# Designing a minibinder against the W69 edge of a bacterial dehydratase

W69 is the only tryptophan in this site. It is a broad aromatic side chain in a loop, just past a short strand of the target that runs from E64 to S68. Around that strand lie a histidine-rich loop (D60, H62, P63) and two helical stretches, one from F42 to N50 and one from G53 to R58. The site therefore mixes greasy, aromatic and charged surfaces within a small area.

The target is a putative pterin-4-alpha-carbinolamine dehydratase from Bacteria, a family of enzymes best known for helping to recycle a pterin cofactor. The binder is a minibinder of 89 residues. Every structure and every verdict below is a model's prediction, not a laboratory measurement.

Target sequence: MKEAFFMCAALTQSQIEEALKGLDGWSVEHAKLLKVYKLKDFKAALAFINLIGALAERLDHHPEIHNSWNRVTLRLCTHDAGGQITEKDLTLARAIQSVSLP

Starting binder sequence: VRNPFEDAREPTVSFARRRSRRGEPTLDESTVPFRPSGNGPLEASELFARLRAEARERAGRRRRTRWEATVEFRDRRGRPWIMTFDFLV

Predicted starting complex, target first:
Amino acid sequence: MKEAFFMCAALTQSQIEEALKGLDGWSVEHAKLLKVYKLKDFKAALAFINLIGALAERLDHHPEIHNSWNRVTLRLCTHDAGGQITEKDLTLARAIQSVSLP
Amino acid sequence: VRNPFEDAREPTVSFARRRSRRGEPTLDESTVPFRPSGNGPLEASELFARLRAEARERAGRRRRTRWEATVEFRDRRGRPWIMTFDFLV
């Protein structure tokens, strides 16, 4: 019981599929949650990355971030769970979805 | 609220040059400590500007070269945080 508090268990495919119903634009690719954001321009993409960074710090969980021009690709998984998707990733995805795009 | 770029620890950077839109990036030409002396954490725009400046230096006289820069930060718990930027110099 106590160890379950300190380690998130990998989610089953069924759990992930159910959660994705509430996460527009999120998918699973190579065992990570993935979403591509297209911002209006490069300046907005960098501003979005800053917002994601602040959010990740508050949640103590952060994504892989790839920026190309006005696009920002986010990939979420849990390093401490062997690179698998956990509830921490879903919590982060939901929080990111609530961000007002710059 | 804290910006993780402000608290980054032991950032390192690797650079890969792409010679064509569809070509594979070349192997990393350098991996160097990135964190500037005396300055605090960087915002995304400042981080990008520094990455582009470094790639510009490596490009020499070449123009409109394509680059991929990968920055690895460590959070307070030592977990890696990876960011990758594609750009031209």

In the starting model, the binder's strand 4 (R79 to L88) lies along the target's strand, and the two share backbone hydrogen bonds. The binder's helix 1 supplies A44 and F48 to the target's F42, L46 and I49. Its N-terminal loop reaches A54 and E57, while R77 and R79 face D60. Each step below tests one or more replacements against the incumbent, the best design so far.

## Strand 4 against the target's strand

Problem: What happens when F5Y, in the N-terminal loop, is combined with T84N, in the middle of strand 4?

Solution: F5Y/T84N is predicted to bind worse, so the starting design remains the incumbent. The binder's T84 shares backbone hydrogen bonds with the target's I65 and N67 and rests against H66, and N84 does the same. Position 5 has no lasting contact with either side chain. The visible losses are elsewhere: the binder's R77 no longer packs against D60, and D86 loses its hydrogen bond to H66. Why these replacements would cause that is not clear from the contacts.

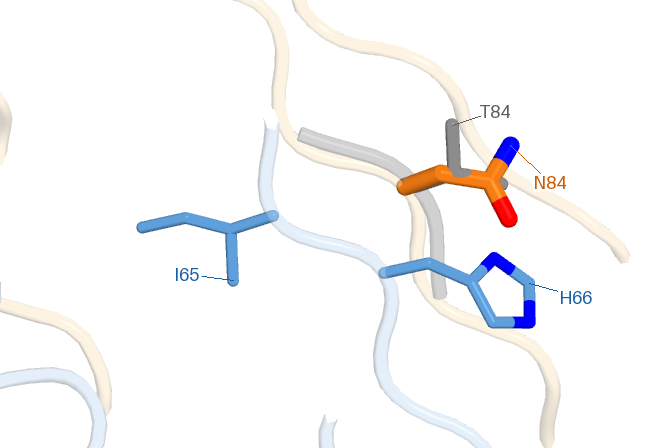
The binder's T84N beside the target's I65 and H66, with the old side chain in gray, the new one in orange and the target's residues in blue. Only one of the repeated predictions is pictured each time, with dashes for its possible hydrogen bonds; a bond that most other predictions lack is treated as absent in the text.

Problem: Can the binder take D75N, on strand 3, together with F87E, near the end of strand 4?

Solution: D75N/F87E is inferior by the score, and by a wide margin; the incumbent stays. N75 only grazes the target's D60, much as D75 only grazed H62. At position 87, a slight touch on W69 becomes fuller packing, but by a charged side chain instead of an aromatic one. The binder's D86 also loses its hydrogen bonds to H66 and S68. A likely reason is that a charge suits the neighborhood of W69 less well than a greasy ring, though the two replacements are not separated.

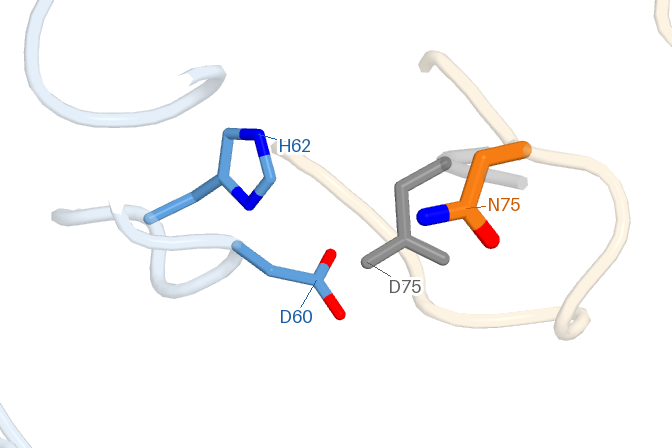
The binder's D75N, with the target's D60 and H62.

Problem: Does strand 4 accept D86P if P4S is made in the N-terminal loop at the same time?

Solution: P4S/D86P is expected to hurt binding badly, and the incumbent is kept. The original D86 is a busy residue: it hydrogen-bonds to the target's H66 and S68, and its backbone pairs with N67. The variant's placement is too uncertain for its new contacts to be read. Proline has neither the acidic group nor a backbone N–H, so the loss of D86's bonds is a reasonable suspect. P4 made only light contact with G53 and E57, but the share of P4S is unknown.

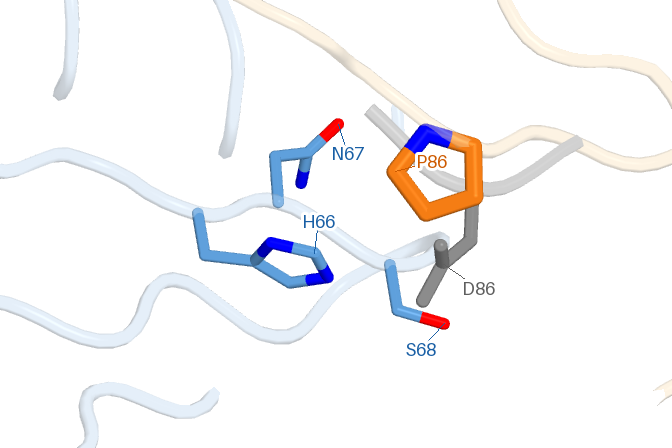
The binder's D86P, with the target's H66, N67 and S68.

## The N-terminal loop and helix 1

Problem: Would larger greasy side chains help where the binder meets the target's helices? This step joins V1M, at the N-terminus, with E43A, just before helix 1, and S45L, within it.

Solution: V1M/E43A/S45L is predicted to bind worse, and the incumbent is unchanged. M1 leaves the target's A54 and packs on R58 instead. L45 gains real packing on L46, which S45 only brushed, while A43 touches N50 as lightly as E43 did. Packing by the binder's P80 on H79 and by D86 on H66 disappears. More greasy contact in one place evidently does not guarantee a better score, and the step cannot say which replacement is at fault.

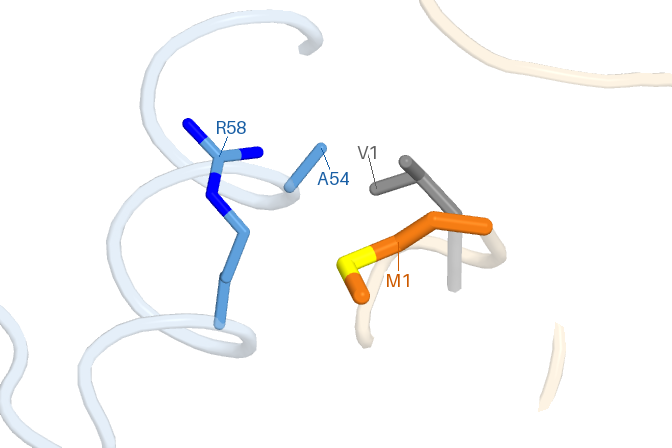
The binder's V1M, with the target's A54 and R58.

Problem: How does the binder respond to F5K in the N-terminal loop, F48P in helix 1 and R77K in the loop before strand 4?

Solution: F5K/F48P/R77K is far inferior by the score, so the incumbent stands. F48 had packed on the target's F42 and L46, and R77 had formed a salt bridge with D60; F5 had no steady partner. The model gives no trustworthy position for the altered binder. Proline removes the aromatic ring and tends to disrupt a helix, which makes F48P a natural suspect, but the three replacements were made together.

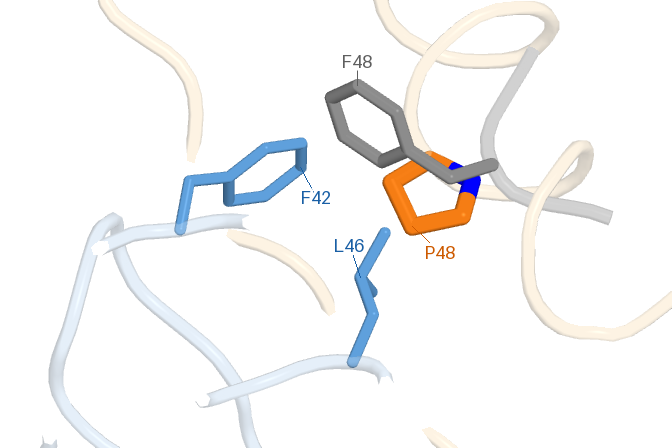
The binder's F48P, with the target's F42 and L46.

## The histidine patch

Problem: Are P80 and W81, neighbors at the start of strand 4, replaceable by the polar pair P80S and W81Q?

Solution: P80S/W81Q is predicted to bind about as well as the incumbent, which is retained. S80 only skims the target's H79, where P80 had packed. Q81 still packs on H62, as W81 did. One inference is that a polar side chain of fair size can cover this histidine as the model sees it, so the tryptophan ring is not strictly required in this version of the design.

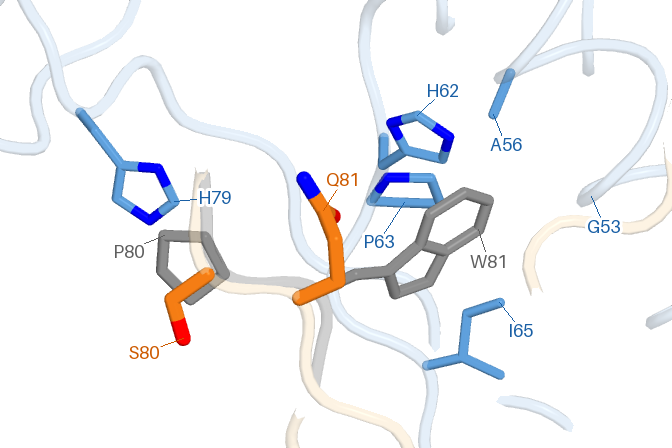
The binder's P80S and W81Q, with the target's G53, A56, H62, P63, I65 and H79.

## Back to the loop and the helix

Problem: Does one extra carbon at the N-terminus matter? V1I is tried along with E68Y, on strand 3.

Solution: V1I/E68Y is expected to hurt. The incumbent is not replaced. I1 packs on the target's A54 just as V1 did, so that contact offers no explanation. E68 had lightly touched H66, and Y68 has no steady contact. The binder's D86 also loses its hydrogen bond to H66. The removal of an acidic side chain near that histidine may contribute, but the evidence is thin.

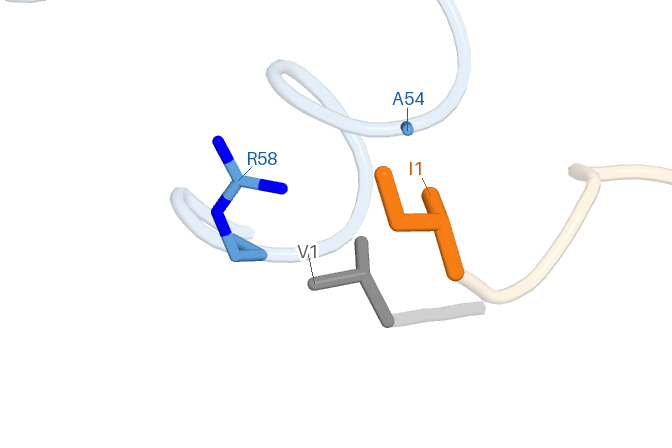
The binder's V1I, with the target's A54 and R58.

Problem: Can the binder give up a charge and gain bulk at once? The replacements are R2M in the N-terminal loop, A44I in helix 1 and E68D on strand 3.

Solution: R2M/A44I/E68D comes out level with the incumbent, which therefore stays. M2 still packs on the target's E57 but cannot keep arginine's salt bridge. I44 packs on L46, I49 and now N50, although the backbone hydrogen bond that A44 made to N50 is gone. D68 loses the faint touch on H66. Added greasy contact may offset the lost polar ones, which would fit a result with no clear change.

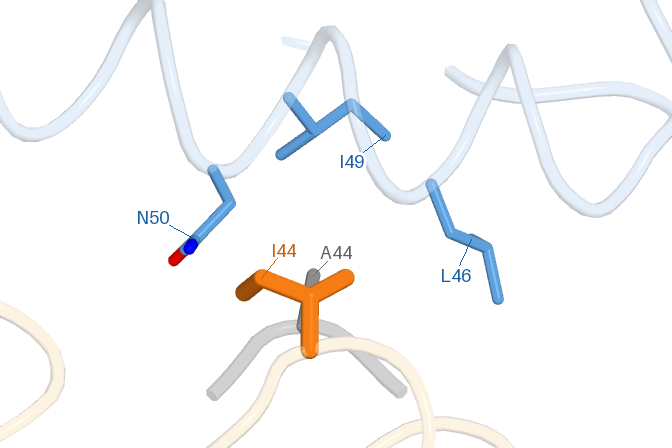
The binder's A44I, with the target's L46, I49 and N50.

Problem: What if the helix keeps a greasy side chain at position 48 but a smaller one? F48V is paired with E43H, just before the helix.

Solution: E43H/F48V is predicted to bind worse, and the incumbent holds its place. V48 still packs on the target's F42 and L46, and H43 gains a hydrogen bond to N50 that E43 lacked. Even so, the binder's P80 no longer packs on H79, nor D86 on H66. Valine offers less surface than phenylalanine and no ring to set against F42, a possible reason for the lower score.

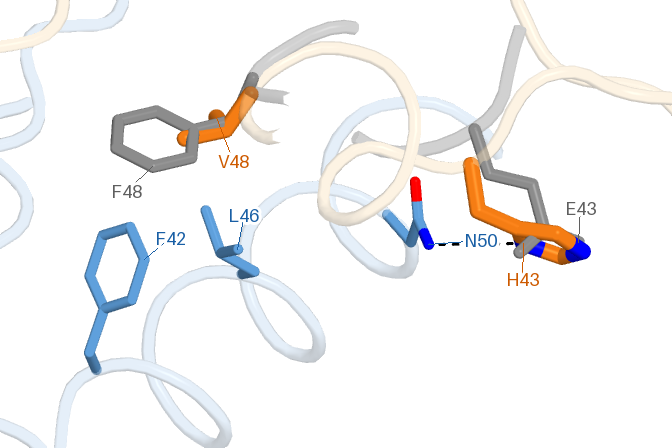
The binder's E43H and F48V, with the target's F42, L46 and N50.

## Greasy contacts at I65 and W69

Problem: Does reshaping the greasy side chains of strand 4 matter if their character is kept? M83L and L88I are made together.

Solution: M83L/L88I is superior by the score and becomes the new incumbent, so both replacements are carried forward. L83 packs on the target's I65 as M83 did, and I88 packs on W69 as L88 did. The list of contacts is unchanged, so the gain must lie in something finer than which residues meet. A better fit of the branched side chains is possible, but the contacts do not show it.

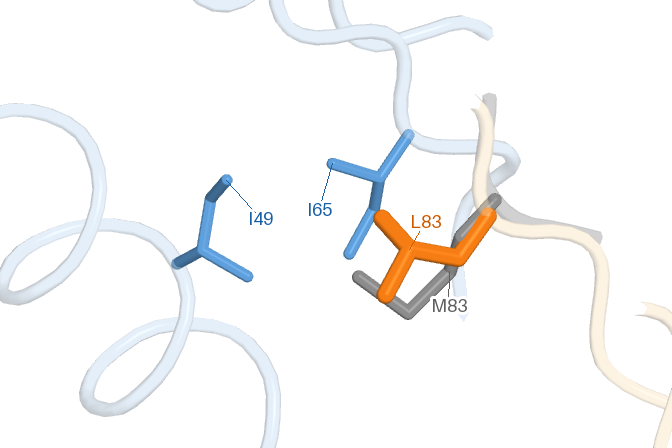
The binder's M83L, with the target's I49 and I65.

Problem: Is isoleucine at position 88 essential? I88L restores the earlier side chain, alongside E29R and S30E, a swap of charge on the far side of the binder.

Solution: E29R/S30E/I88L is predicted to bind about equally well, and the incumbent remains. Positions 29 and 30 have no steady target contact before or after. L88 packs on the target's W69 just as I88 does. Both are greasy and similar in size, so it is plausible that W69 accepts either.

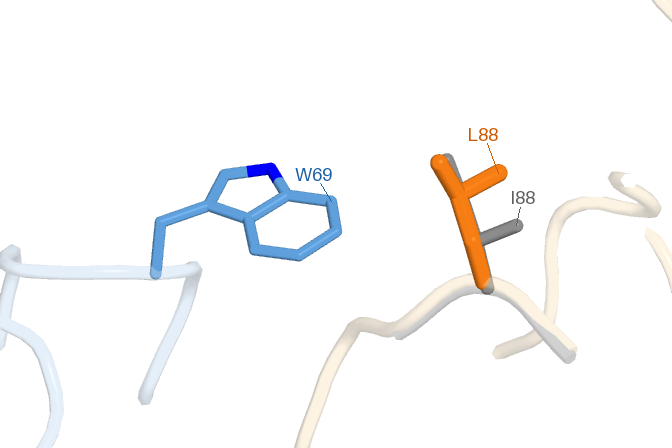
The binder's I88L, with the target's W69.

Problem: Can polar groups enter the greasy part of the interface? A44Q, in helix 1, joins I82V and L83E, side by side in strand 4.

Solution: A44Q/I82V/L83E is expected to hurt severely, and the incumbent stays. A44 had packed on the target's L46 and I49, L83 on I65, and I82 had paired with I65 through its backbone. None of the variant's own contacts can be read with confidence. Placing a negative charge where leucine met isoleucine is the most obvious mismatch, though A44Q and I82V may share the blame.

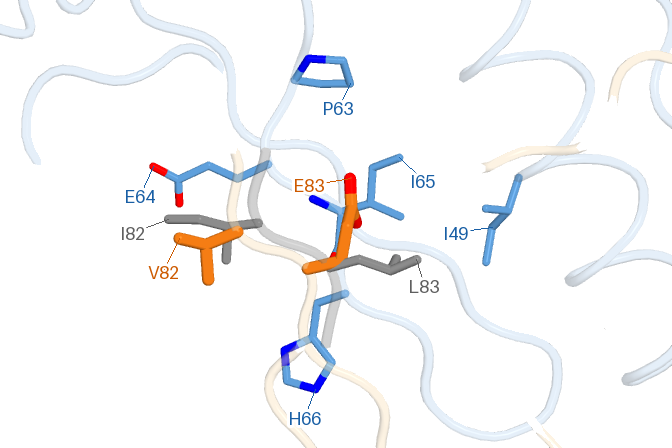
The binder's I82V and L83E laid onto the earlier design's pose, with the target's I49, P63, E64, I65 and H66.

## Charges around D60, H66 and S68

Problem: What do the charged and polar positions of strand 4 tolerate? R79T is combined with T84D.

Solution: R79T/T84D is far worse by the score, and the incumbent is kept. R79 had a salt bridge with the target's D60 and a side-chain hydrogen bond to that residue's backbone. T84 had paired with I65 and N67 and packed on H66. The new arrangement is not predicted reliably. Threonine is uncharged and cannot replace arginine's salt bridge to D60, a likely part of the loss, but the effect of T84D is not isolated.

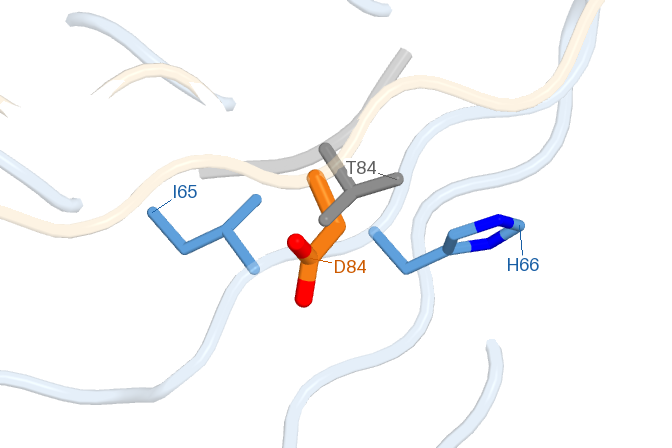
The binder's T84D, with the target's I65 and H66.

Problem: Is the length of the acidic side chain at position 86 important? D86E is made with R2L, in the N-terminal loop.

Solution: R2L/D86E is predicted to bind about as well as the incumbent, which is not replaced. E86 keeps the backbone pairing with the target's N67 and the hydrogen bond to S68, but loses its contacts with H66. L2 has no steady contact, where R2 had only a slight one with E57. Keeping the negative charge probably preserves much of what this position offers.

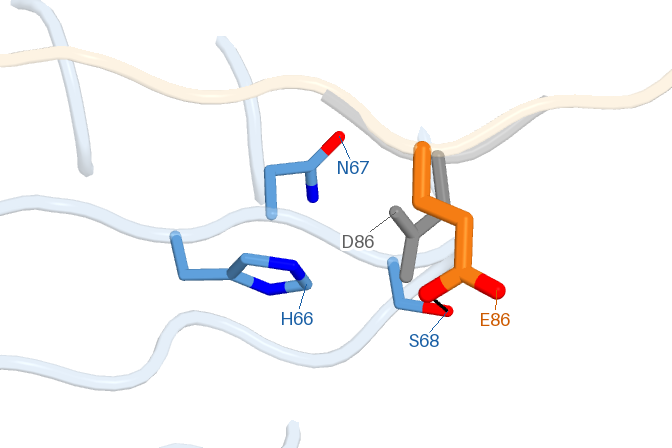
The binder's D86E, with the target's H66, N67 and S68.

Problem: Would small changes of shape and polarity help around the edges? The step joins N3H in the N-terminal loop, E43Q before helix 1 and I82L in strand 4.

Solution: N3H/E43Q/I82L is inferior by the score, leaving the incumbent in place. L82 keeps the backbone pairing with the target's I65. H3 gains a faint touch on E57, and Q43 brushes N50 as E43 did. Nothing in these contacts accounts for the drop.

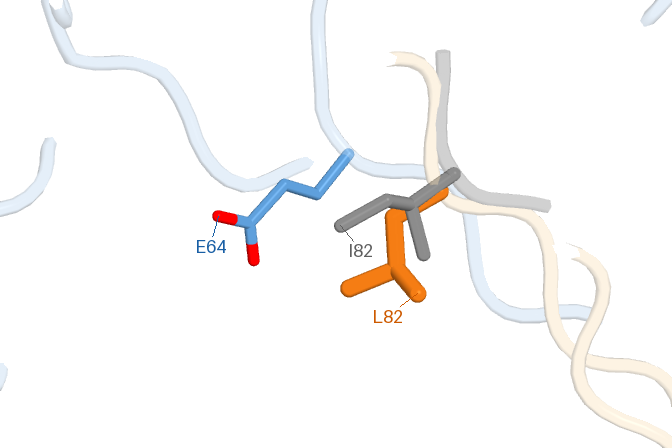
The binder's I82L, with the target's E64.

## The loop and helix once more

Problem: How much do the lightly engaged positions matter? R2P, E43D and S45A are replaced together.

Solution: R2P/E43D/S45A shows no clear change in predicted binding, so the incumbent stays. P2 lightly touches the target's A54 and E57, D43 brushes N50, and A45 brushes L46, all much as before. The binder's R79 stops packing on D60. Since the original side chains made little contact, a small effect is unsurprising.

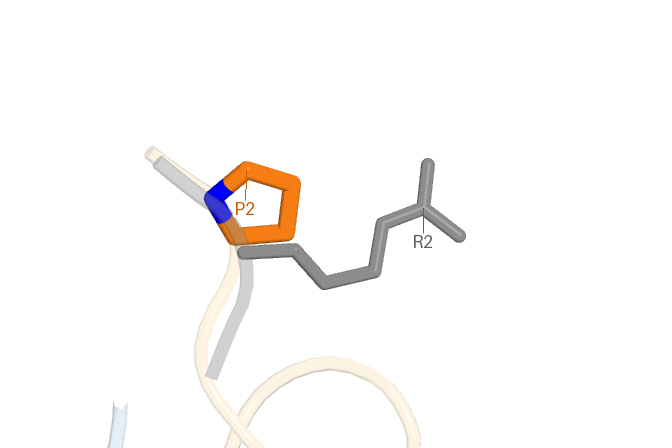
The binder's R2P, with no target residue close enough to be drawn.

Problem: Can histidine stand in for phenylalanine in helix 1? F48H comes with S14A on strand 1 and I88L on strand 4.

Solution: S14A/F48H/I88L is predicted to bind worse, and the incumbent is retained. H48 packs on the target's F42 and also L46, so contact is not lost there. L88 still covers W69, and position 14 has no steady contact. The binder's R79 loses its packing on D60. Histidine is more polar than phenylalanine, which may suit this greasy patch less well; the other two replacements leave some doubt.

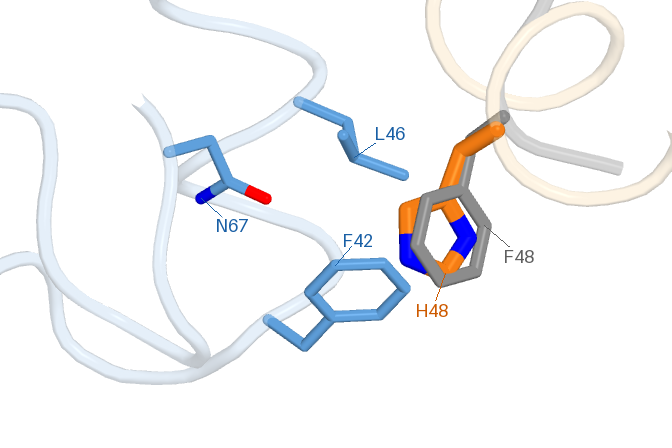
The binder's F48H, with the target's F42, L46 and N67.

Problem: Can changes mostly outside the contact surface alter the outcome? R35P and P41F, both in loops, are joined by E43D, just before helix 1.

Solution: R35P/P41F/E43D is expected to help. It becomes the incumbent, and all three replacements are carried forward. Positions 35 and 41 have no steady target contact before or after, and D43 only brushes the target's N50, like E43. Some contacts even vanish: the binder's A44 no longer packs on L46, and R79 loses its hydrogen bond to the backbone of D60 and its packing there. The contacts do not explain the gain.

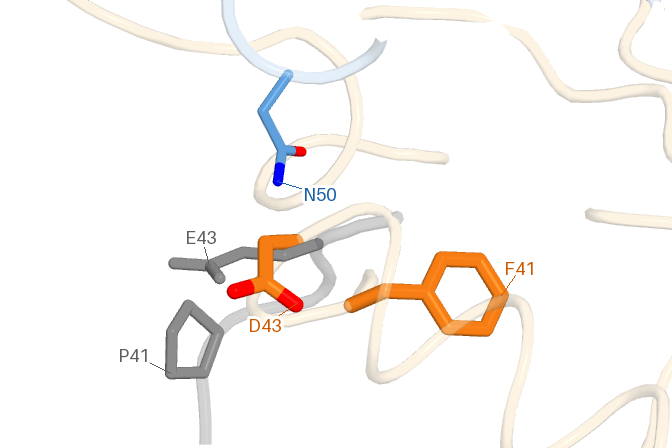
The binder's P41F and E43D, with the target's N50.

## The tryptophan facing H62

Problem: What does the binder's W81 contribute now? W81T, in strand 4, is tested with V1D at the N-terminus and D43Y before helix 1.

Solution: V1D/D43Y/W81T is predicted to bind far worse, and the incumbent stands. W81 had packed on the target's G53, A56 and H62; T81 reaches only H62. D1 loses V1's light touch on A54 and R58, and Y43 still only brushes N50. The binder's R76 loses its salt bridge with E57, and R77 its hydrogen bond to that residue's backbone. The smaller side chain at position 81 plausibly costs contact, but V1D and D43Y also changed.

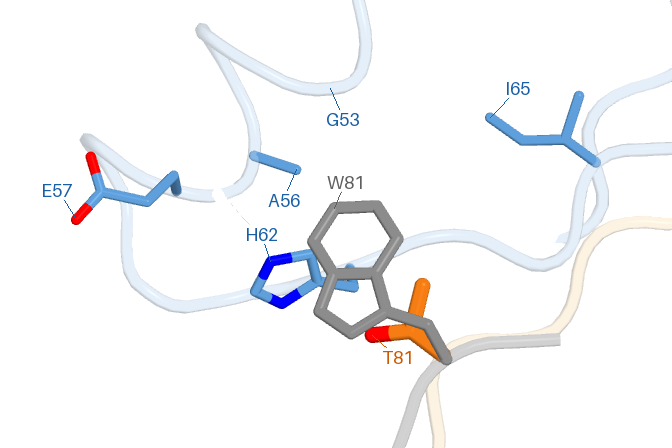
The binder's W81T, with the target's G53, A56, E57, H62 and I65.

The overall best is therefore the design carrying M83L/L88I and R35P/P41F/E43D. It is predicted to bind far better than the starting design, and its modelled interface is a confident one.

Final binder sequence: VRNPFEDAREPTVSFARRRSRRGEPTLDESTVPFPPSGNGFLDASELFARLRAEARERAGRRRRTRWEATVEFRDRRGRPWILTFDFIV

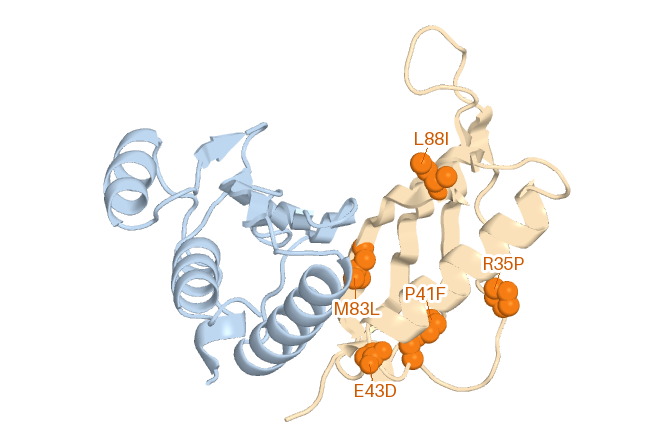
The whole final complex, with the target in pale blue, the binder in pale orange and the side chains that differ from the start as orange spheres.

## What this target wants from a binder

The predictions favor a strand laid along the target's I65 and N67, with the binder's I82, T84 and D86 pairing through their backbones. On that strand, position 83 should be greasy to meet I65: leucine belongs to the best design, while glutamate appears in a step that fails badly. Position 88 should also be greasy to cover W69, and leucine and isoleucine seem nearly interchangeable. Position 86 favors an acid near H66 and S68. Aspartate or glutamate will do, whereas proline accompanies a large loss.

The target's acidic D60 and E57 call for positive charge. In the final model, R77 and R79 form salt bridges with D60, and R76 does so with E57. Swapping R79 for threonine looks risky, though it was tested only with T84D.

For F42, the predictions favor phenylalanine at position 48: proline, valine and histidine all sit in losing steps, never alone. Position 44 tolerates isoleucine in one combination, while glutamine appears in a poor one. W81 offers broad cover for G53, A56 and H62, yet its value is uncertain, because glutamine passed in an earlier design and threonine failed in company. Position 2 looks forgiving, since methionine, leucine and proline all left the score about level.

What to avoid, then, is proline in the pairing strand or in helix 1, and negative charge against I65. The gain from R35P/P41F/E43D is a reminder that residues with little or no contact can still matter to the prediction, for reasons the interface does not reveal.